# Designing a minibinder against an actinomycete HAD family hydrolase

A binding site formed largely from loops poses a mixed chemical problem. On this HAD family hydrolase from Actinomycetes, nonpolar side chains lie among charged residues and backbone groups available for hydrogen bonding. A binder must cover the former and accommodate the latter while holding its own shape. All structures and binding effects described here are computed, and none has been tested experimentally.

Target sequence: MAAYRRFWEPHTITDPQVRPVWEGLRERGLRVGVLSNTIWSRDYHREIFERDGVLDLLDADLYSSEIDHVKPHPEAFRAICRALGVEPEAAVYVGDRMFEDVHGPQQVGMRAIWVPHSTLPENQKVEVTAVPDARAHELLDVLSVVDGWLADARG

Starting binder, 93 residues: MEESEMRRIRATVEIDDDDGVFRGEYEKAFDDDEYFQYGVRDVRRQLLDVRAFFRARGYDVTLRLTAADGREIDLDAPEFEDPEVTFTLRIRR

The two are predicted to dock like this:
């Protein structure tokens, strides 16, 4: 069973920038979480993160397969913020889909960083004109964006 | 109380190979039509990716979408009017 899951898991390989980004966020004193729309179990996703050496960097992880709501429902974002112990206004969501990852978190006062990583099918595009709080060209840019926002808060 | 107005997405994945059978099930309820429509398209995308992966490796793969009464729904429909829809993905060697 596990061997067949690994054969069709090429879409499940963790982006190599995830580790340095999550480590960098933790070095800045930030908590790191995952909120994912998925049909697959929590154990399945955690096995992937453990295989790829990043599971220990997570403070909380929620998957739509195990919680009541999916992105972009506001309650999904409130749930991950509660699990991390932070107010939405003090949280940033990073994702590649305008409807679920930009509009969604902004509904509850989170900031959103858009990362152009997805090959979205046209029928997945929702005509929602959400404006991200920042745009990143790659995951590593998230650290620079966050550094700018942390500097502003000190000022 | 809200269950009679809820929209539902179900998915069943079955992989039948020489080494055994894997079966997984998914269900999610929605109280908003826009979120339901997005959800159906998102589950379709995930399952189409699985289908493409296994077909490229010589598996016989079928993906169907059905209403609660078993009527087949067009996978490529732009909108889904049924209150419940079920994806069934079967993968066989």
């Amino acid at each position: 069973m596990a061997a067949y899951r690994r054969f069709w898991e090429p879409h499940t390989i963790t982006d190599p920038q995830v580790r340095p980004v999550w480590e960098g966020l933790r070095e800045r004193g930030l908590r790191v979480g995952v909120l994912s729309n998925t049909i697959w179990s929590r154990d399945y996703h955690r096995e992937i993160f453990e295989r790829d050496g990043v599971l220990d960097l997570l403070d909380a992880d929620l998957y739509s397969s195990e919680i009541d709501h999916v992105k972009p429902h506001p309650e999904a974002f409130r749930a991950i913020c509660r699990a991390l112990g932070v107010e939405p206004e003090a949280a940033v969501y990073v994702g590649d889909r305008m409807f679920e990852d930009v509009h969604g978190p902004q509904q509850v006062g989170m900031r959103a960083i858009w990362v152009p990583h997805s090959t979205l099918p046209e029928n997945q595009k929702v005509e929602v004109t959400a404006v991200p709080d920042a745009r990143a060209h790659e995951l590593l840019d998230v650290l620079s964006v966050v550094d700018g926002w942390l500097a502003d808060a000190r000022g | 109380m809200e269950e009679s107005e809820m929209r539902r997405i179900r998915a069943t994945v079955e992989i039948d190979d020489d080494d055994g059978v894997f079966r997984g099930e998914y269900e999610k309820a929605f109280d908003d039509d826009e979120y339901f429509q997005y959800g159906v398209r998102d589950v379709r995308r995930q399952l189409l990716d699985v289908r493409a992966f296994f077909r490229a490796r010589g598996y016989d793969v079928t993906l169907r979408l059905t209403a609660a009464d078993g009527r087949e729904i067009d996978l490529d429909a732009p909108e889904f009017e049924d209150p419940e829809v079920t994806f069934t993905l079967r993968i066989r060697r």

In the starting model, strand 2 of the binder meets the target loops around I39 and S64 to V70. The binder's helix 1 spans a surface running from target F99 and E100, past I39, to F7 and W8. Substitutions always refer to the binder, and each variant is compared with the parent sequence, meaning the best design at that point.

## E5P

E5P is predicted to leave binding essentially unchanged. Binder position 5 lies in a loop, where neither glutamate nor proline makes a lasting contact with the target. Losing the charge and restricting the backbone appear to matter little here, and the parent sequence keeps E5.

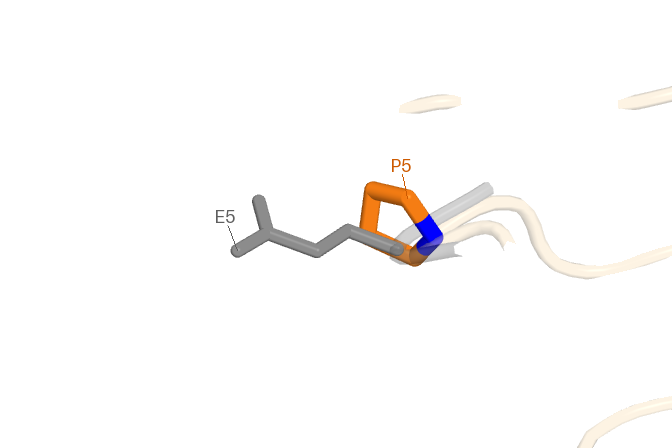
The E5P site, with the old side chain in gray and the new one in orange; target residues, blue in these close-ups, are too distant to appear. Here and below, any dashes link polar atoms that lie close in one sampled model; only those that persist from model to model count as bonds in the text.

## R41T

Compared with the parent sequence, R41T is predicted to reduce affinity. Binder R41, in helix 1, has no persistent target contact, yet the threonine variant cannot be placed on the target with confidence. Threonine branches at its β-carbon and suits helices less well than arginine, so the cost may be structural. The substitution is discarded.

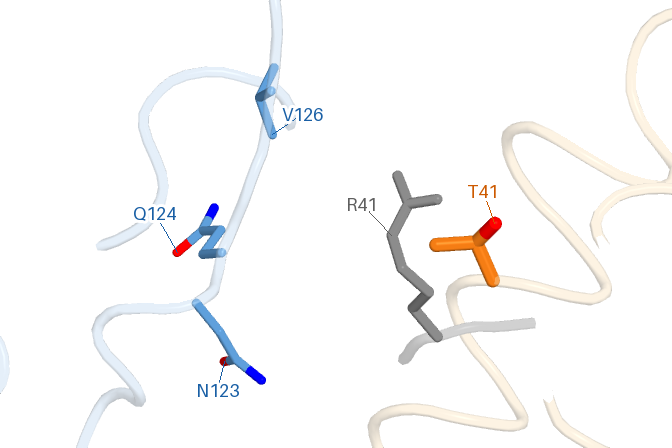
R41T shown with target N123, Q124 and V126.

## G24N

On the predictions, G24N is a winner by a wide margin. Glycine at this strand 2 position makes no stable contact, whereas asparagine hydrogen-bonds to the backbone of target I39 and rests against target W40. A short amide plausibly suits this spot because it can satisfy a backbone group while lying beside an aromatic ring. Elsewhere, binder D19 gains a salt bridge to target R6. The variant becomes the parent sequence.

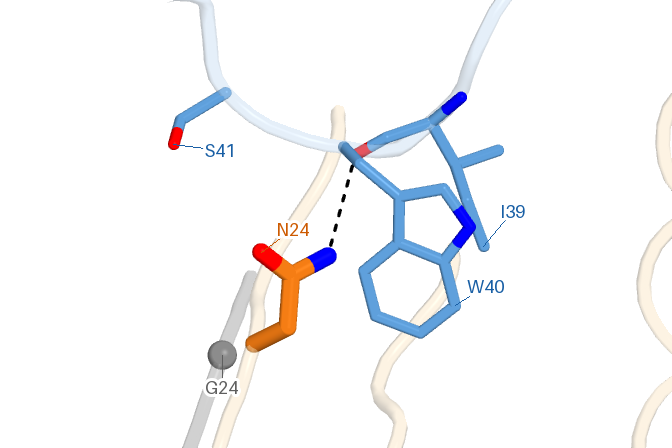
G24N beside target I39, W40 and S41.

## Y59N

Y59N has no appreciable effect on predicted binding. The tyrosine, in a binder loop, lies against target F7, and asparagine gives up that contact. Binder D17 also loses touch with target A3. These contacts near the target's N-terminus therefore seem dispensable, but removing them brings no gain, and Y59 stays.

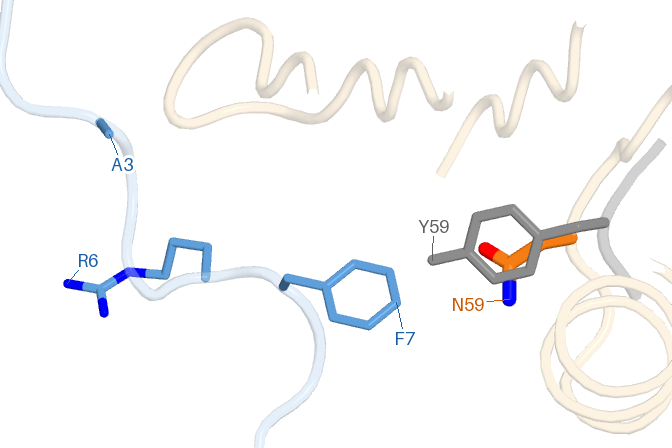
Y59N with target A3, R6 and F7.

## Y26L

Relative to the parent sequence, Y26L is expected to reduce affinity sharply. Binder Y26 projects from strand 2 onto target I39 and S65, and with leucine the model finds no reliable binding arrangement. Leucine is hydrophobic but lacks the flat ring, reach and hydroxyl of tyrosine, which suggests that nonpolar character alone is insufficient. Y26 is retained.

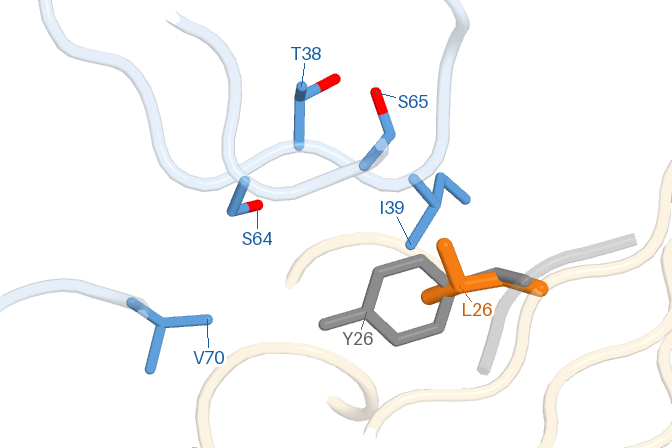
Y26L among target T38, I39, S64, S65 and V70.

## R44S

R44S counts as a loser for predicted binding. Binder R44, in helix 1, only grazes target Q124, and serine makes no consistent contact. Further losses appear toward the start of the helix, where binder E34 leaves target F99 and binder Y35 leaves target P72 and H73. Arginine may help stabilize or position the helix, and it is kept.

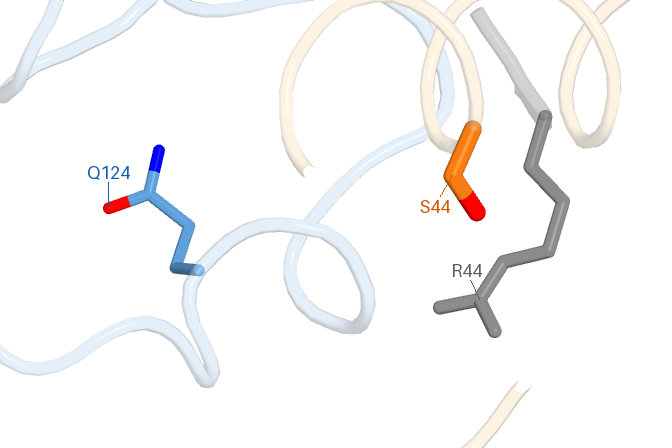
R44S near target Q124.

## E34R+V50A+F53A

E34R+V50A+F53A strengthens binding in the model. All three positions lie in helix 1. Binder R34 leans on target F99, as the glutamate did, and A50 preserves the valine's contact with target W8. Binder A53 still touches target H11 but gives up the phenylalanine's contacts with target F7 and W8, while binder D17 loses target A3.

Arginine could suit the vicinity of the acidic target E100, and alanine favors helix formation. These remain conjectures, since no substitution is tested alone. All three enter the parent sequence.

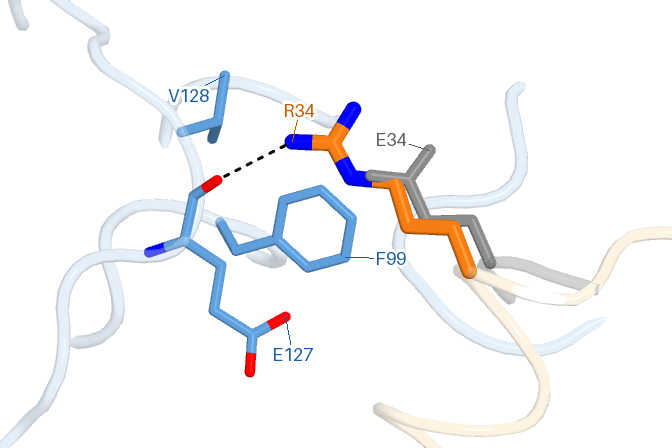
The E34R substitution with target F99, E127 and V128.

## I15E+Y26I+Y38F

Against the parent sequence, I15E+Y26I+Y38F is predicted to lower affinity severely, and no dependable complex emerges. In the parent, binder I15 on strand 1 brushes target W8, and binder Y26 covers target I39 and S65. Binder Y38, in helix 1, contacts target F99 and E100 and hydrogen-bonds to the latter.

The variant thus puts a charge at a nonpolar position, removes an aromatic ring and deletes a hydroxyl. The earlier Y26L result makes Y26I a reasonable suspect, but the effects cannot be separated. None is carried forward.

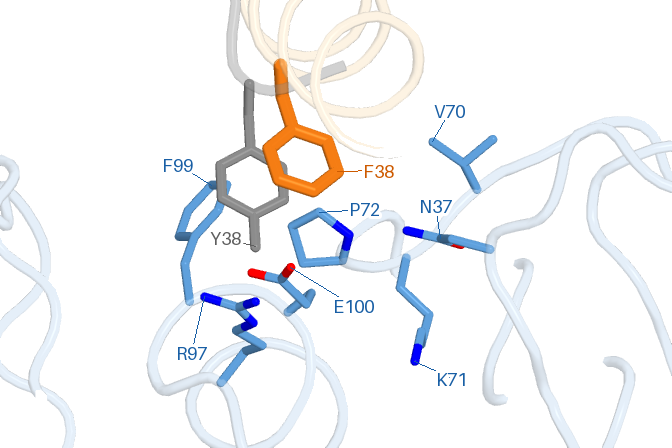
The Y38F substitution amid target N37, V70, K71, P72, R97, F99 and E100.

## L47I

L47I emerges as a winner in the predictions. Leucine and isoleucine at this helix 1 position both sit against target I39, so the contacts alone do not explain the gain. The two are isomers, and moving the branch closer to the backbone may give a snugger nonpolar fit. I47 joins the parent sequence.

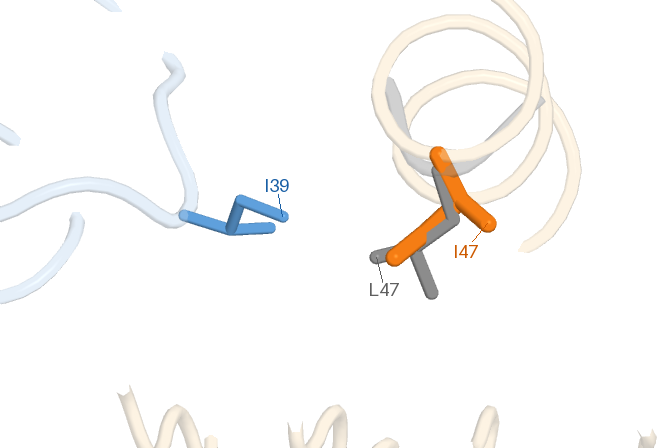
L47I next to target I39.

## V40A

V40A leaves computed binding about where it was. Neither valine nor alanine at this helix 1 position engages the target in any sustained way. The binder apparently tolerates the smaller side chain without benefiting from it, and V40 remains.

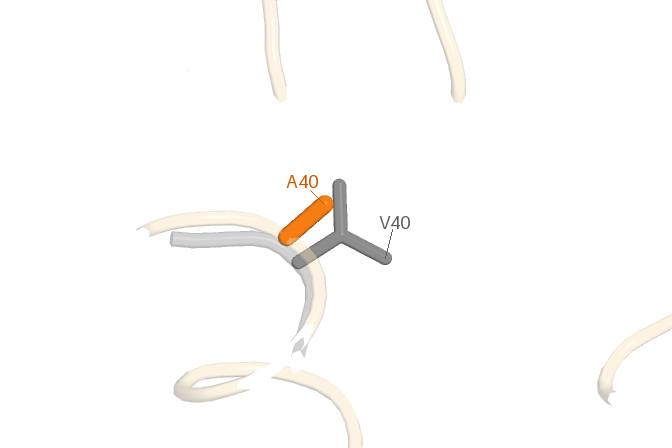
The V40A site, with no target residue near enough to be drawn.

## F22S

F22S is predicted to preserve the affinity of the parent sequence. Binder F22, on strand 2, touched target M1 in the starting model but has no stable partner in the current parent. Serine makes glancing contact with target F7 and W8, and binder N24 gains a contact with W8. A large aromatic seems unnecessary here, although the substitution offers no advantage and is not adopted.

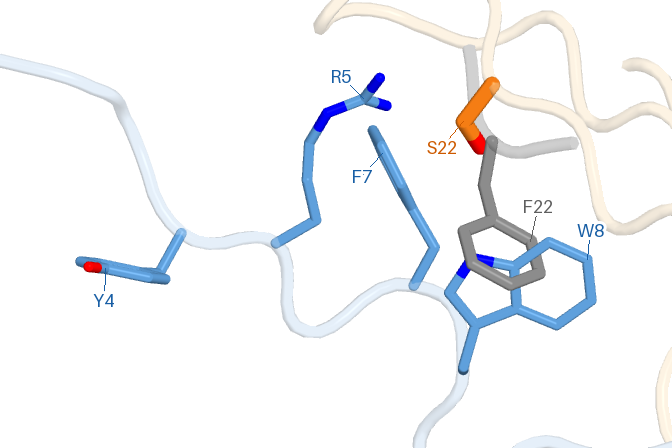
F22S with target Y4, R5, F7 and W8.

## Y26W

By the computed comparison, Y26W is a loser. Tryptophan keeps the tyrosine's contacts with target I39 and S65 and adds a hydrogen bond to the backbone of target T38. Binder R57 also gains one to the backbone of target R6.

Additional contacts evidently do not guarantee a better design. The penalty is milder than with leucine, consistent with a preference for an aromatic ring, but the larger indole may fit less comfortably. The parent sequence keeps tyrosine.

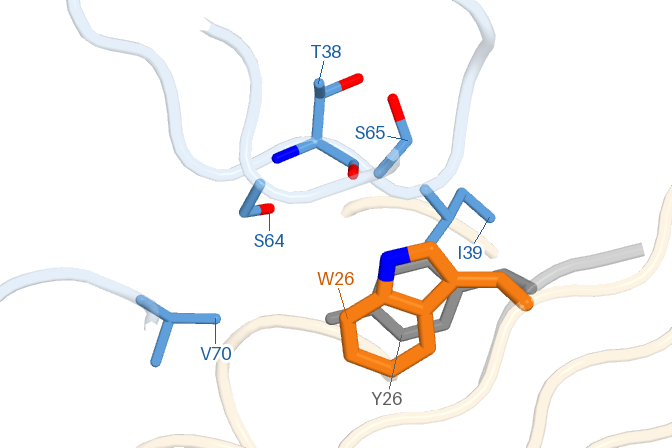
Y26W among target T38, I39, S64, S65 and V70.

## I15L+F22Y+F30W

I15L+F22Y+F30W is predicted to weaken binding. Binder position 15 has no lasting target contact in this parent or in the variant. On strand 2, Y22 skims target Y4 and W8 where phenylalanine had no partner, and W30 lies on target V70 just as F30 does. Binder N24 also picks up target W8.

No lost contact accounts for the decline. Added bulk or altered packing within the binder could be responsible, but the cost cannot be assigned to any one substitution. All three are set aside.

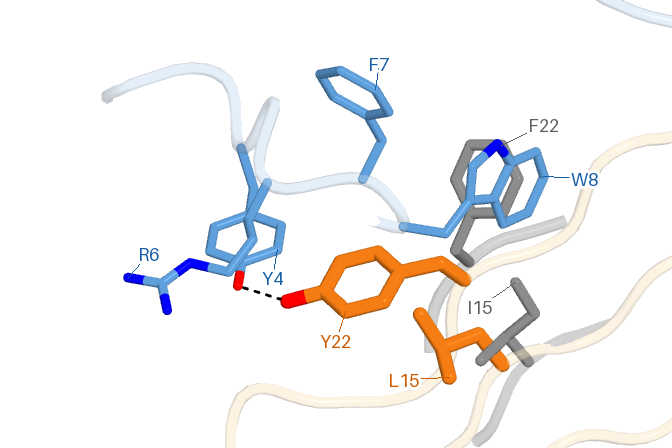
F22Y and I15L with target Y4, R6, F7 and W8.

## N24S

Compared with the parent sequence, N24S is expected to reduce affinity. Serine loses both the hydrogen bond to the backbone of target I39 and the contact with target W40, making only slight contact with target Y4. Together with the glycine result, this suggests that the position needs the reach and geometry of asparagine's amide, beyond polarity alone. N24 is retained.

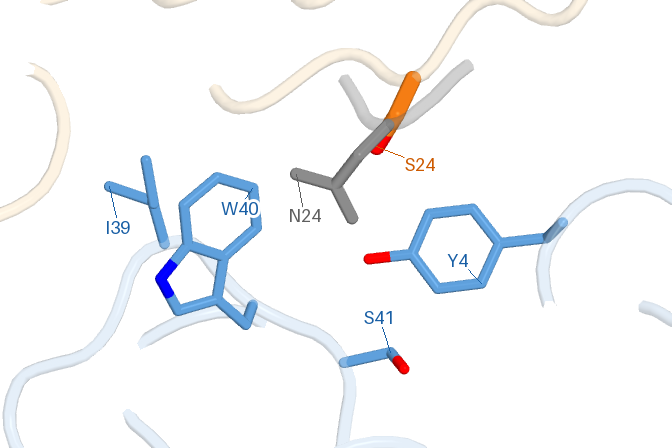
N24S with target Y4, I39, W40 and S41.

## V13G

V13G is a heavy loser in the predictions. Binder V13, on strand 1, rests against target W40, and glycine has no side chain to maintain that contact. Binder N24 also loses its hydrogen bond to target I39 and its contact with W40. Valine probably both covers the indole and steadies the sheet that presents N24, whereas glycine makes strands more flexible. V13 stays.

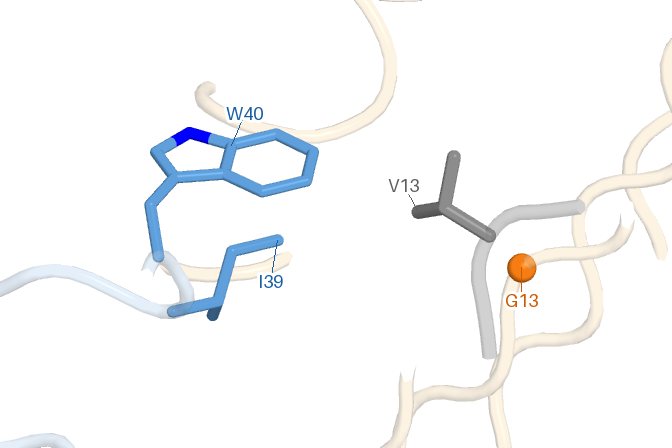
V13G beside target I39 and W40.

## Y26R

Y26R greatly weakens binding in the model. In place of tyrosine's firm contact with target I39 and S65, arginine only brushes these residues and target S41. Binder N24 again loses its hold on target I39 and W40. A flexible, charged side chain seems a poor replacement for a ring against this partly nonpolar surface, and the disruption appears to spread along strand 2. The substitution is rejected.

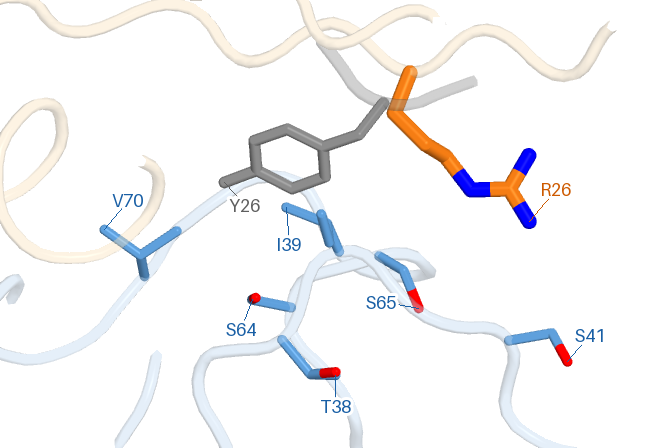
Y26R among target T38, I39, S41, S64, S65 and V70.

## The final design

The best design is G24N+E34R+L47I+V50A+F53A. It is predicted to bind far better than the starting sequence, and its interface is modeled with confidence.

Final sequence: MEESEMRRIRATVEIDDDDGVFRNEYEKAFDDDRYFQYGVRDVRRQILDARAAFRARGYDVTLRLTAADGREIDLDAPEFEDPEVTFTLRIRR

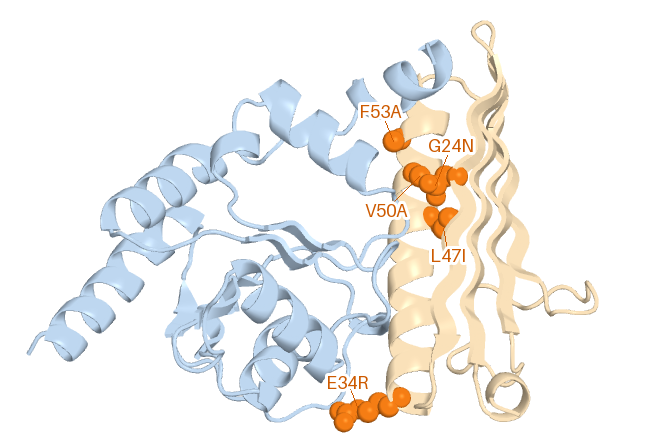
The final complex, with the target in pale blue, the binder in pale orange and side chains that differ from the start as orange spheres.

## What the target wants from a binder

The predictions favor a close fit around target I39 and W40. On the binder's strands, this means a nonpolar valine at 13, an asparagine at 24 to reach the target backbone, and a tyrosine at 26, which outperforms leucine, tryptophan and arginine. From helix 1, isoleucine is preferred to leucine at 47, while binder V43 also contacts target I39 and binder Q46 hydrogen-bonds to the backbone of target N37 and I39.

The modeled interface extends through binder K28, which hydrogen-bonds to the backbone of target S64 and I67, and through three aromatic residues. Binder F30 covers target V70, binder Y35 meets target P72, H73 and F99, and binder Y38 engages target F99 and E100. None of these is varied alone, so their importance is inferred from structure. Arginine at binder 34 and alanines at 50 and 53 are favored only as a set.

The predictions argue against shrinking binder V13 or N24, replacing Y26, or exchanging R41 and R44 for short polar residues, even though these arginines make little direct contact. Binder positions 5, 22, 40 and 59 tolerate the single substitutions tried, and extra contacts near the target's N-terminus bring no consistent benefit.